The target is an AlpA family phage regulatory protein from Gammaproteobacteria: MPLSEALISISEMTKLVNRNRQTLWSWWNTGKFPSPILQNGKTLGWRESDYIEWLRRNQAQVSVERQVRKAC

The starting binder is a nanobody, numbered sequentially like the target: QVQLQESGGGLVQAGGSLRLSCAASGYALSDYINGWYRQAPGKEREFVAAILTDGDTYYADSVKGRFTISRDNAKNTVYLQMNSLKPEDTAVYYCAAVDAGEYYTAYWGQGTQVTVSS

Co-folded model of the target and the binder:
């Protein structure tokens, strides 16, 4: 079933997370990143909502680290 | 063009070890993500381990500390050393070469049976 919204393509995602394609592959296979949408064995990309949820979790972690650095 | 052939499977007692091999022909395995997956009866195929083109390795949580993936570029072969085997490791093990290009297309071997008896 096609999604009503466009997916974030693999190419777009590598730019968004600043990681190469192999690192991105390893992230989702080890549970560090949301799984992409597949069609007929082809990896098409990610739903924007899955990426935003991942960002929220990682930005909370990054914000804590930045607060610690500033206090020093 | 990528042709993969697994070997090294068999019957082993719990606590034992096996080494799986995946030999490639057609071109260099080092140009691909090289992985091992497994499928037990009635279950979906699951990720076990991978080695990236730069040599970095990754493991499923269920096998960390027990399994080691390695690659011998001269022999164009990927290995999975499986130690401390458990009955739940029983499965057909498949090697894969994943093209990190357009769609992460995977090329699969035919599989080798690993059976761990209690």
């Amino acid at each position: 079933m096609p999604l009503s919204e466009a997916l974030i393509s693999i190419s777009e995602m590598t730019k968004l997370v600043n990681r190469n394609r192999q690192t991105l592959w390893s992230w989702w296979n080890t549970g560090k990143f949301p799984s992409p949408i597949l069609q007929n064995g082809k990896t098409l990309g990610w739903r924007e909502s899955d990426y935003i949820e991942w960002l929220r979790r990682n930005q909370a972690q990054v914000s804590v680290e930045r607060q610690v650095r500033k206090a020093c | 063009q990528v042709q993969l052939q697994e070997s090294g499977g068999g019957l082993v007692q719990a606590g034992g070890s096996l080494r799986l091999s995946c030999a490639a022909s057609g071109y260099a395995l080092s140009d691909y993500i090289n992985g091992w997956y497994r499928q037990a009866p009635g279950k979906e195929r699951e990720f076990v381990a991978a080695i990236l083109t730069d040599g970095d390795t990754y493991y499923a949580d269920s096998v960390k500390g027990r399994f080691t993936i390695s690659r011998d570029n001269a022999k164009n072969t990927v290995y999975l050393q499986m130690n401390s085997l458990k009955p739940e490791d029983t499965a057909v093990y498949y090697c894969a070469a994943v093209d990190a290009g357009e769609y992460y297309t995977a090329y699969w071997g035919q599989g080798t049976q690993v059976t761990v008896s209690s």

All structures and binding outcomes here come from computation, not measurement.

Could I33V+Y103T+Y104S strengthen binding? In the binder, Ile33 of CDR1 rests on target Gln22 and Trp25. In CDR3, Tyr103 meets target Lys42 and Thr43, while Tyr104 lies against target Ile10, Arg21, Trp25, Trp28 and Thr43. No, predicted binding falls sharply, and no reliable complex emerges. Shrinking all three side chains probably removes too much packing surface.

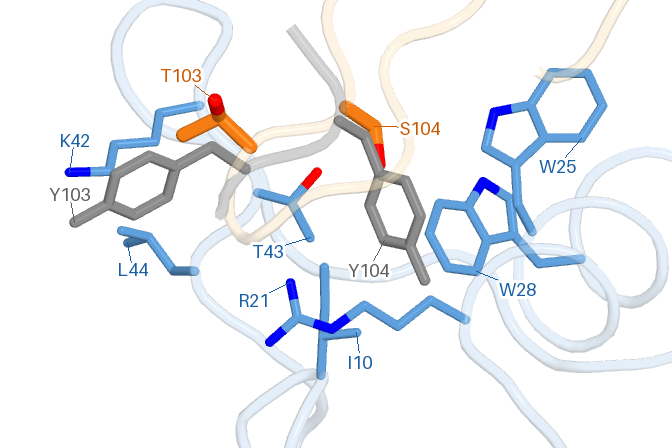
Y104S and Y103T near target Trp25, Trp28 and Lys42, with old side chains gray, new ones orange and target residues blue. Here and below, any dashes link polar atoms that lie close in one sampled model; a bond that most other predictions lack is treated as absent in the text.

What does A100S+G101Y+Y104H do to target engagement? Binder Ala100 and Gly101 hydrogen-bond to target Arg21 through their backbones, and Tyr104 covers the patch around target Trp25. Predicted engagement is much weaker, with no dependable pose. Histidine may be too polar for that patch, or losing glycine may strain the loop.

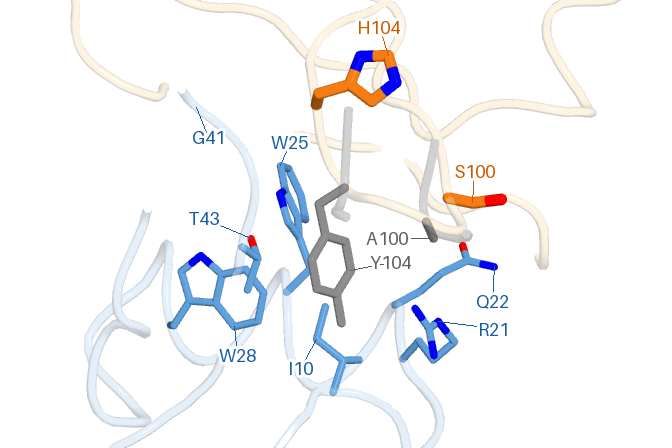
Y104H and A100S near target Arg21, Trp25 and Trp28.

What's the likely effect of A100D+E102Y+Y104W? Like Ala100 and Tyr104, binder Glu102 hydrogen-bonds to target Arg21. A predicted gain makes this variant the running best. Asp100 forms a salt bridge with Arg21 and a hydrogen bond to target Gln22, while Tyr102 keeps the backbone bond. Trp104 reaches farther, to target Leu24 and Trp46, and replaces Tyr103 as the backbone partner of target Thr43. Both the charge pairing and the larger ring plausibly help.

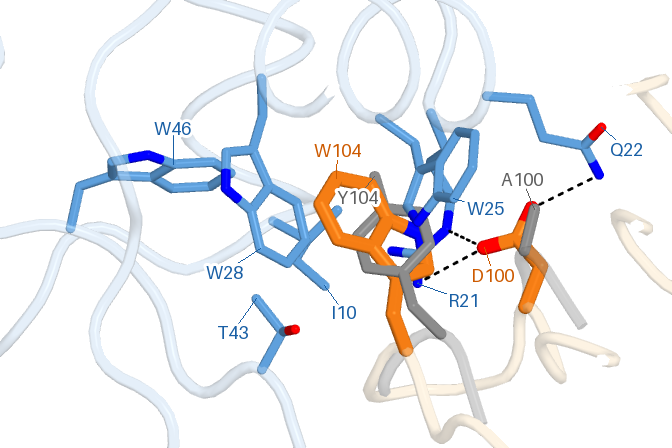
Y104W and A100D near target Arg21, Gln22 and Trp46.

How is binding affected by I33L+Y102H+Y103K? Binder Ile33 touches target Gln22 and Trp25, Tyr102 bonds to target Arg21, and Tyr103 lies on target Lys42 and Leu44. Very negatively in the prediction, which finds no convincing pose. One suspect is the new lysine, a positive charge beside the target's own Lys42.

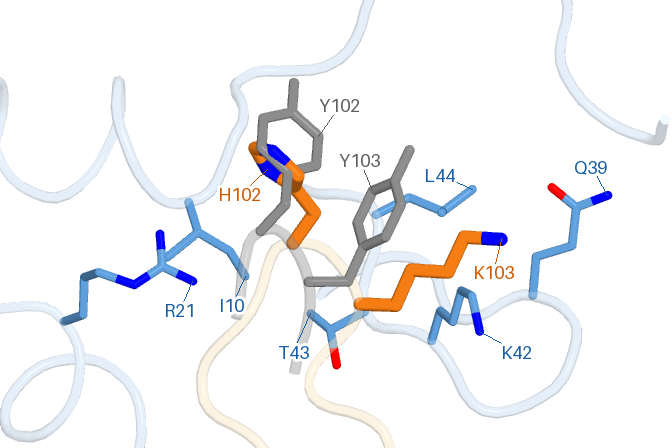
Y103K and Y102H laid onto the earlier design's pose, near target Arg21, Lys42 and Leu44.

Could I33F alone improve binding? Binder Ile33 still sits against target Gln22 and Trp25. Yes, predicted binding rises, and this becomes the running best. Phe33 touches the same residues, and its flat ring may fit the tryptophan better. Elsewhere, binder Ala106 gains a backbone bond to target Gly41, and binder Asp54 now touches Gln22, though Asp100 loses its bond there.

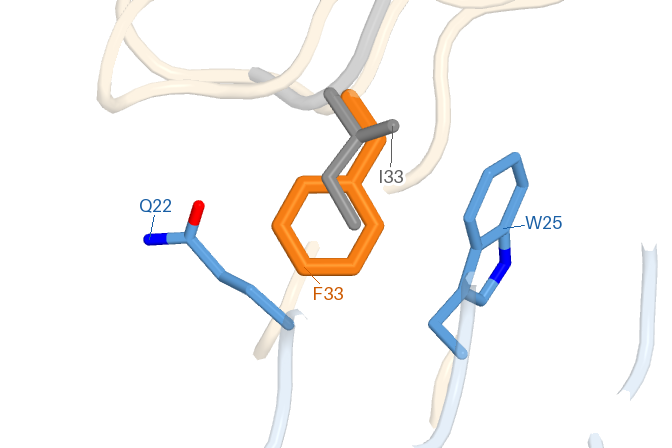
I33F beside target Gln22 and Trp25.

What would D100A mean for engagement? Binder Asp100 forms the salt bridge to target Arg21. Expect much weaker engagement. Alanine only grazes the arginine, and the backbone bond to target Thr43 shifts from Trp104 back to Tyr103. This lone reversal suggests that the charge pair is a major anchor.

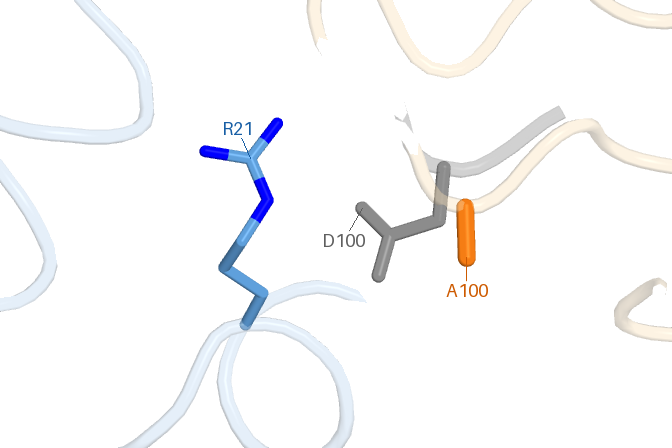
D100A beside target Arg21.

What's the likely effect of F33P+Y58G+D100M? Binder Phe33 contacts target Gln22 and Trp25, Tyr58 in CDR2 leans on target Ser26, and Asp100 pairs with target Arg21. The predicted loss is large. Pro33 keeps only Trp25, and Gly58 makes little contact. Met100 lies against Arg21, Gln22 and Trp25, but it cannot form the salt bridge, a likely part of the cost.

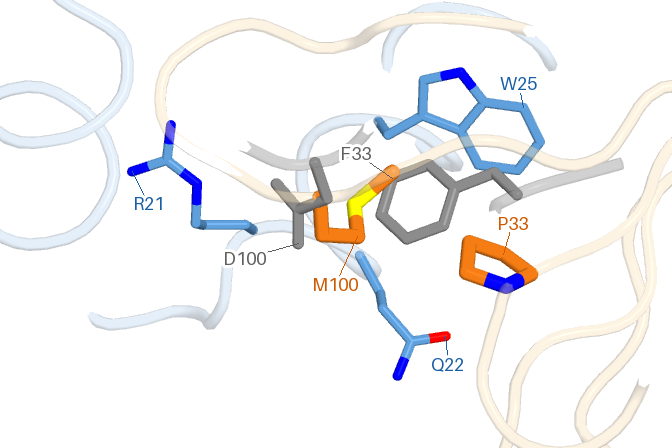
D100M and F33P near target Arg21, Gln22 and Trp25.

How does binding respond to D100W+Y102W+T105E? Binder Asp100 and Tyr102 both hold target Arg21, while Thr105 brushes target Gly41 and Lys42. Predicted binding drops steeply, leaving no trustworthy pose. The salt bridge is removed, and two bulky rings may crowd the loop.

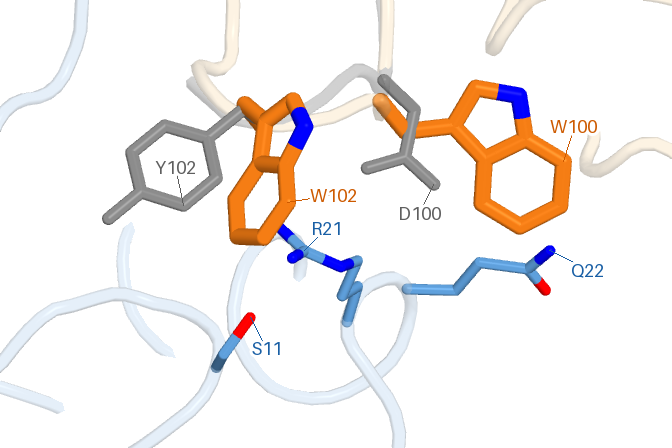
Y102W and D100W near target Ser11, Arg21 and Gln22.

Could A106E boost binding? Binder Ala106, in CDR3, makes a backbone-to-backbone hydrogen bond with target Gly41. No, predicted binding stays about level, and the running best keeps alanine. Glu106 makes the same bond, as one might expect of a contact that needs no side chain.

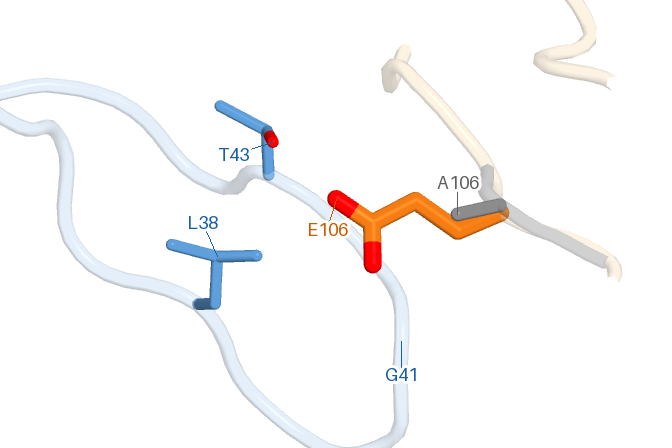
A106E near target Leu38, Gly41 and Thr43.

What follows for engagement from T53Q+Y102D+Y103S? Binder Thr53 in CDR2 hydrogen-bonds to target Gln22, Tyr102 bonds to target Arg21, and Tyr103 covers target Lys42 and Leu44. Engagement is predicted to weaken. Gln53 finds no lasting partner, and Asp102 hardly reaches Arg21. Ser103 gains backbone bonds to target Thr43 but loses Leu44. Any of these losses could be responsible.

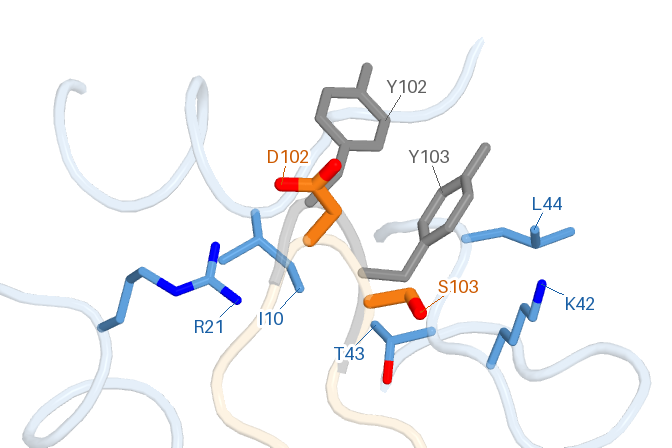
Y103S and Y102D near target Arg21, Lys42, Thr43 and Leu44.

What's the likely effect of V98P+D100T+G101A? In the binder's CDR3, Val98 rests on target Trp25, while Asp100 and Gly101 engage target Arg21. A large loss is predicted, with no reliable docking arrangement. Threonine lacks the charge to pair with Arg21, and proline may distort the base of the loop.

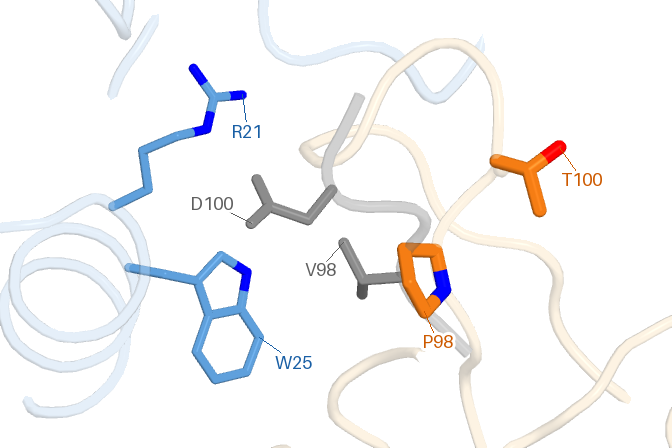
V98P and D100T laid onto the earlier design's pose, near target Arg21 and Trp25.

How is binding affected by F33P+G101D+Y102D? Binder Phe33 lies on target Gln22 and Trp25, and the backbones of Gly101 and Tyr102 bond to target Arg21. Modelled binding suffers heavily. Pro33 and Asp101 retain the old partners, while Asp102 bonds to target Ser11 and takes the Arg21 salt bridge from Asp100. Binder Tyr103 also leaves target Leu44. The relocated bridge apparently cannot offset the other changes, including the loss of two aromatic rings.

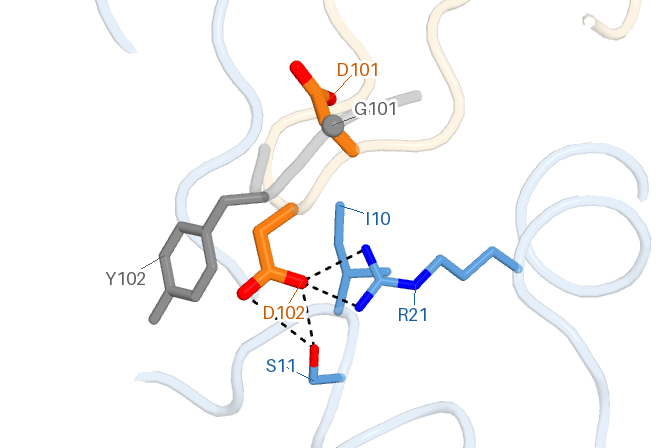
Y102D and G101D near target Ile10, Ser11 and Arg21.

Could F33W+D100Y+Y102K tighten binding? Binder Phe33 contacts target Gln22 and Trp25, while Asp100 and Tyr102 hold target Arg21. No, predicted binding is far poorer. Trp33 keeps the same partners, but binder Val98 loses Trp25. Tyr100 and Lys102 offer Arg21 only backbone bonds, and swapping the nearby negative charge for a positive one probably hurts.

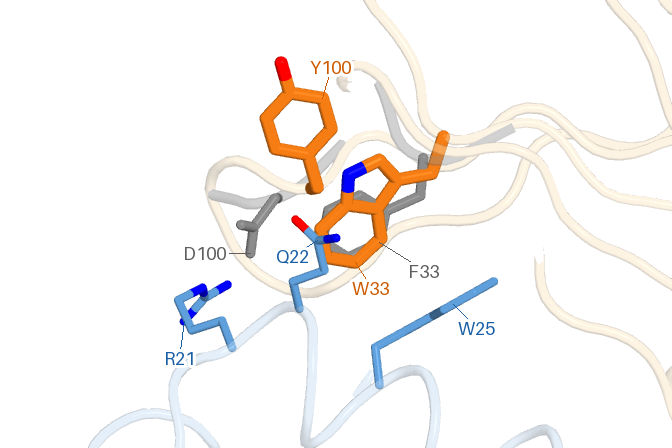
F33W and D100Y near target Arg21, Gln22 and Trp25.

What would W104F do to engagement? Binder Trp104 spans target Ile10, Arg21, Leu24, Trp25, Trp28, Thr43 and Trp46. Predicted engagement becomes much weaker. Phe104 no longer reaches Leu24, Thr43 or Trp46, and binder Tyr102 loses its bond to Arg21. An aromatic ring alone seems insufficient for a patch this broad.

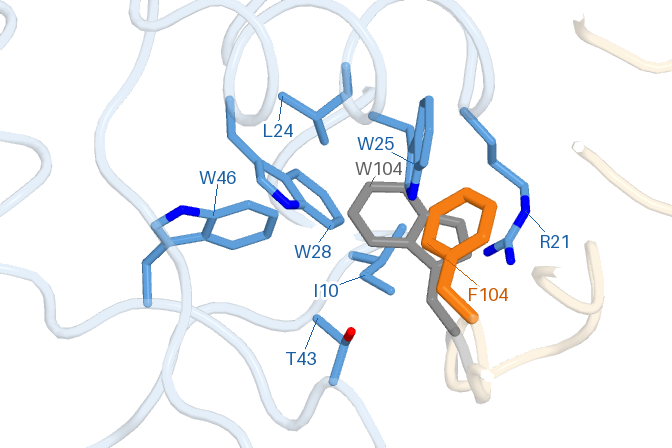
W104F among target Ile10, Leu24, Trp25, Trp28 and Trp46.

What's the likely effect of D54L+G101D+A106E? Binder Asp54 in CDR2 touches target Gln22, while Gly101 and Ala106 make backbone bonds to target Arg21 and Gly41, respectively. Binding is predicted to improve, giving a new running best. Leu54 has no consistent contact, Asp101 keeps its bond, and Glu106 now also nestles against Gly41. Binder Thr105 gains a bond to target Lys42, Tyr103 takes over the backbone bond to target Thr43, and Tyr102 loses its bond to Arg21. Extra negative charge may suit Arg21 and Lys42, but A106E alone changed little, and no single mutation can be credited.

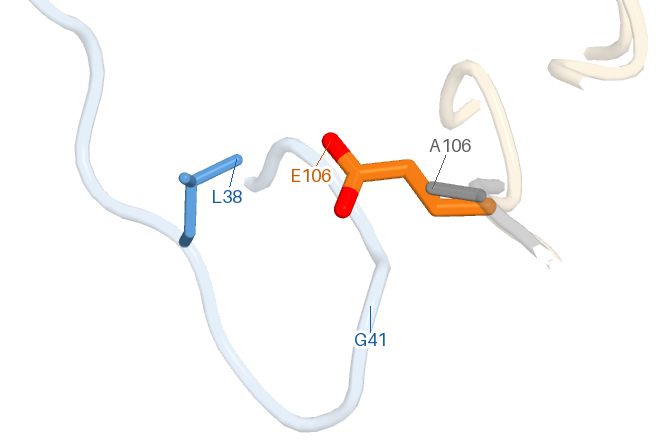
A106E beside target Leu38 and Gly41.

How is binding affected by Y58A? Binder Tyr58 leans on target Ser26. Hardly at all in the prediction, so the running best keeps tyrosine. Ala58 only skims target Ser26 and Thr30, suggesting that the ring contributes little.

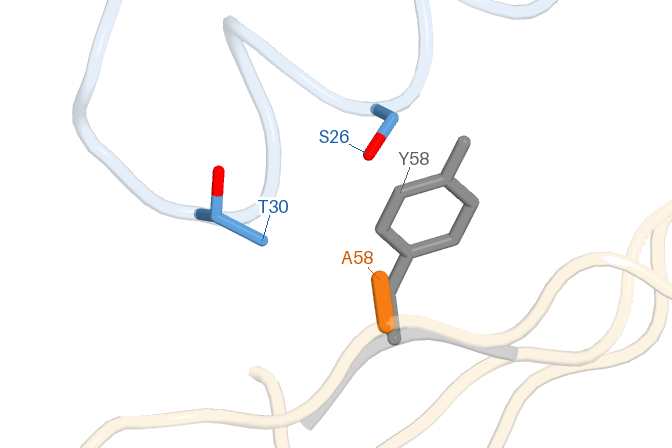
Y58A near target Ser26 and Thr30.

Could F33L+D100G+Y103F boost binding? Binder Phe33 meets target Gln22 and Trp25, Asp100 pairs with target Arg21, and Tyr103 lies along target Lys42, Thr43 and Leu44. No, predicted binding falls a long way, and no credible pose remains. Removing Asp100 is the strongest suspect, given the result of D100A.

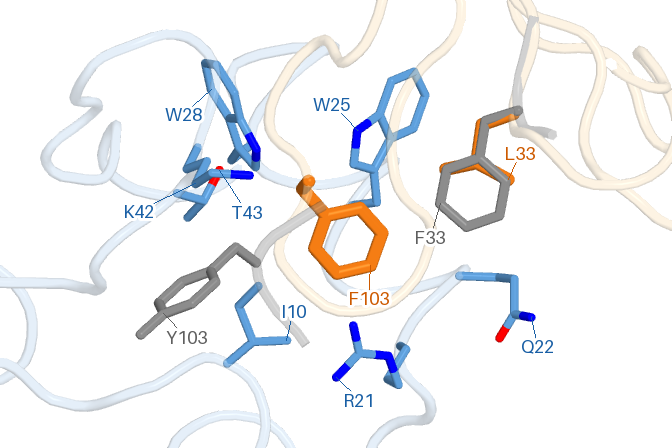
Y103F and F33L laid onto the earlier design's pose, near target Gln22, Trp25 and Lys42.

What does Y58W+Y102N+Y103N mean for engagement? Binder Tyr58 touches target Ser26, Tyr102 brushes the area around target Ile10 and Arg21, and Tyr103 covers target Lys42 and Leu44. Expect much weaker engagement. Trp58 adds a hydrogen bond to Ser26 and contact with target Thr30, but Asn102 has no stable partner and Asn103 loses Leu44. The missing CDR3 rings probably outweigh the added contacts.

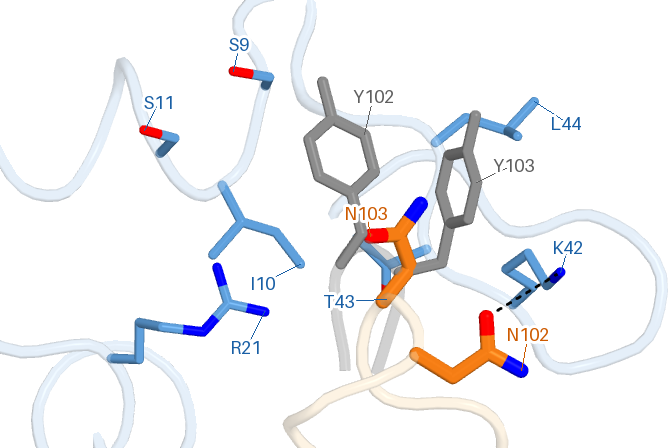
Y103N and Y102N near target Arg21, Lys42 and Leu44.

The best design overall carries I33F+D54L+A100D+G101D+E102Y+Y104W+A106E. It has a confidently modelled interface and is predicted to bind far better than the starting nanobody.

Its sequence is: QVQLQESGGGLVQAGGSLRLSCAASGYALSDYFNGWYRQAPGKEREFVAAILTLGDTYYADSVKGRFTISRDNAKNTVYLQMNSLKPEDTAVYYCAAVDDDYYWTEYWGQGTQVTVSS

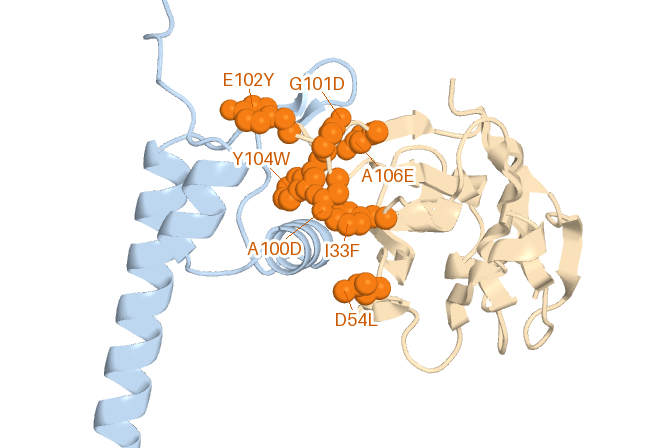
The final complex, with the target pale blue, the binder pale orange and side chains that differ from the start as orange spheres.

The predictions favor two anchors in the binder's CDR3: a negatively charged aspartate at 100 to pair with target Arg21, and a tryptophan at 104 to cover the largely hydrophobic patch around target Ile10, Leu24, Trp25, Trp28 and Trp46. They also favor phenylalanine at binder position 33, against target Gln22 and Trp25, with binder Ala50 and Leu52 adding to the packing on Trp25.

Along target residues 41 to 44, the preferred arrangement has binder Tyr103 lying over Lys42 and Leu44, with hydrogen bonds from the backbones of binder positions 103 and 106 and from Thr105. Binder positions 58 and 106 appear tolerant of the single mutations tried.

The clearest things to avoid are removing the charge at 100 and shrinking the ring at 104. Replacing Tyr102 or Tyr103, adding lysine near the target's positive residues and putting proline at 33 or 98 also accompany predicted losses, though each was tried only alongside other mutations.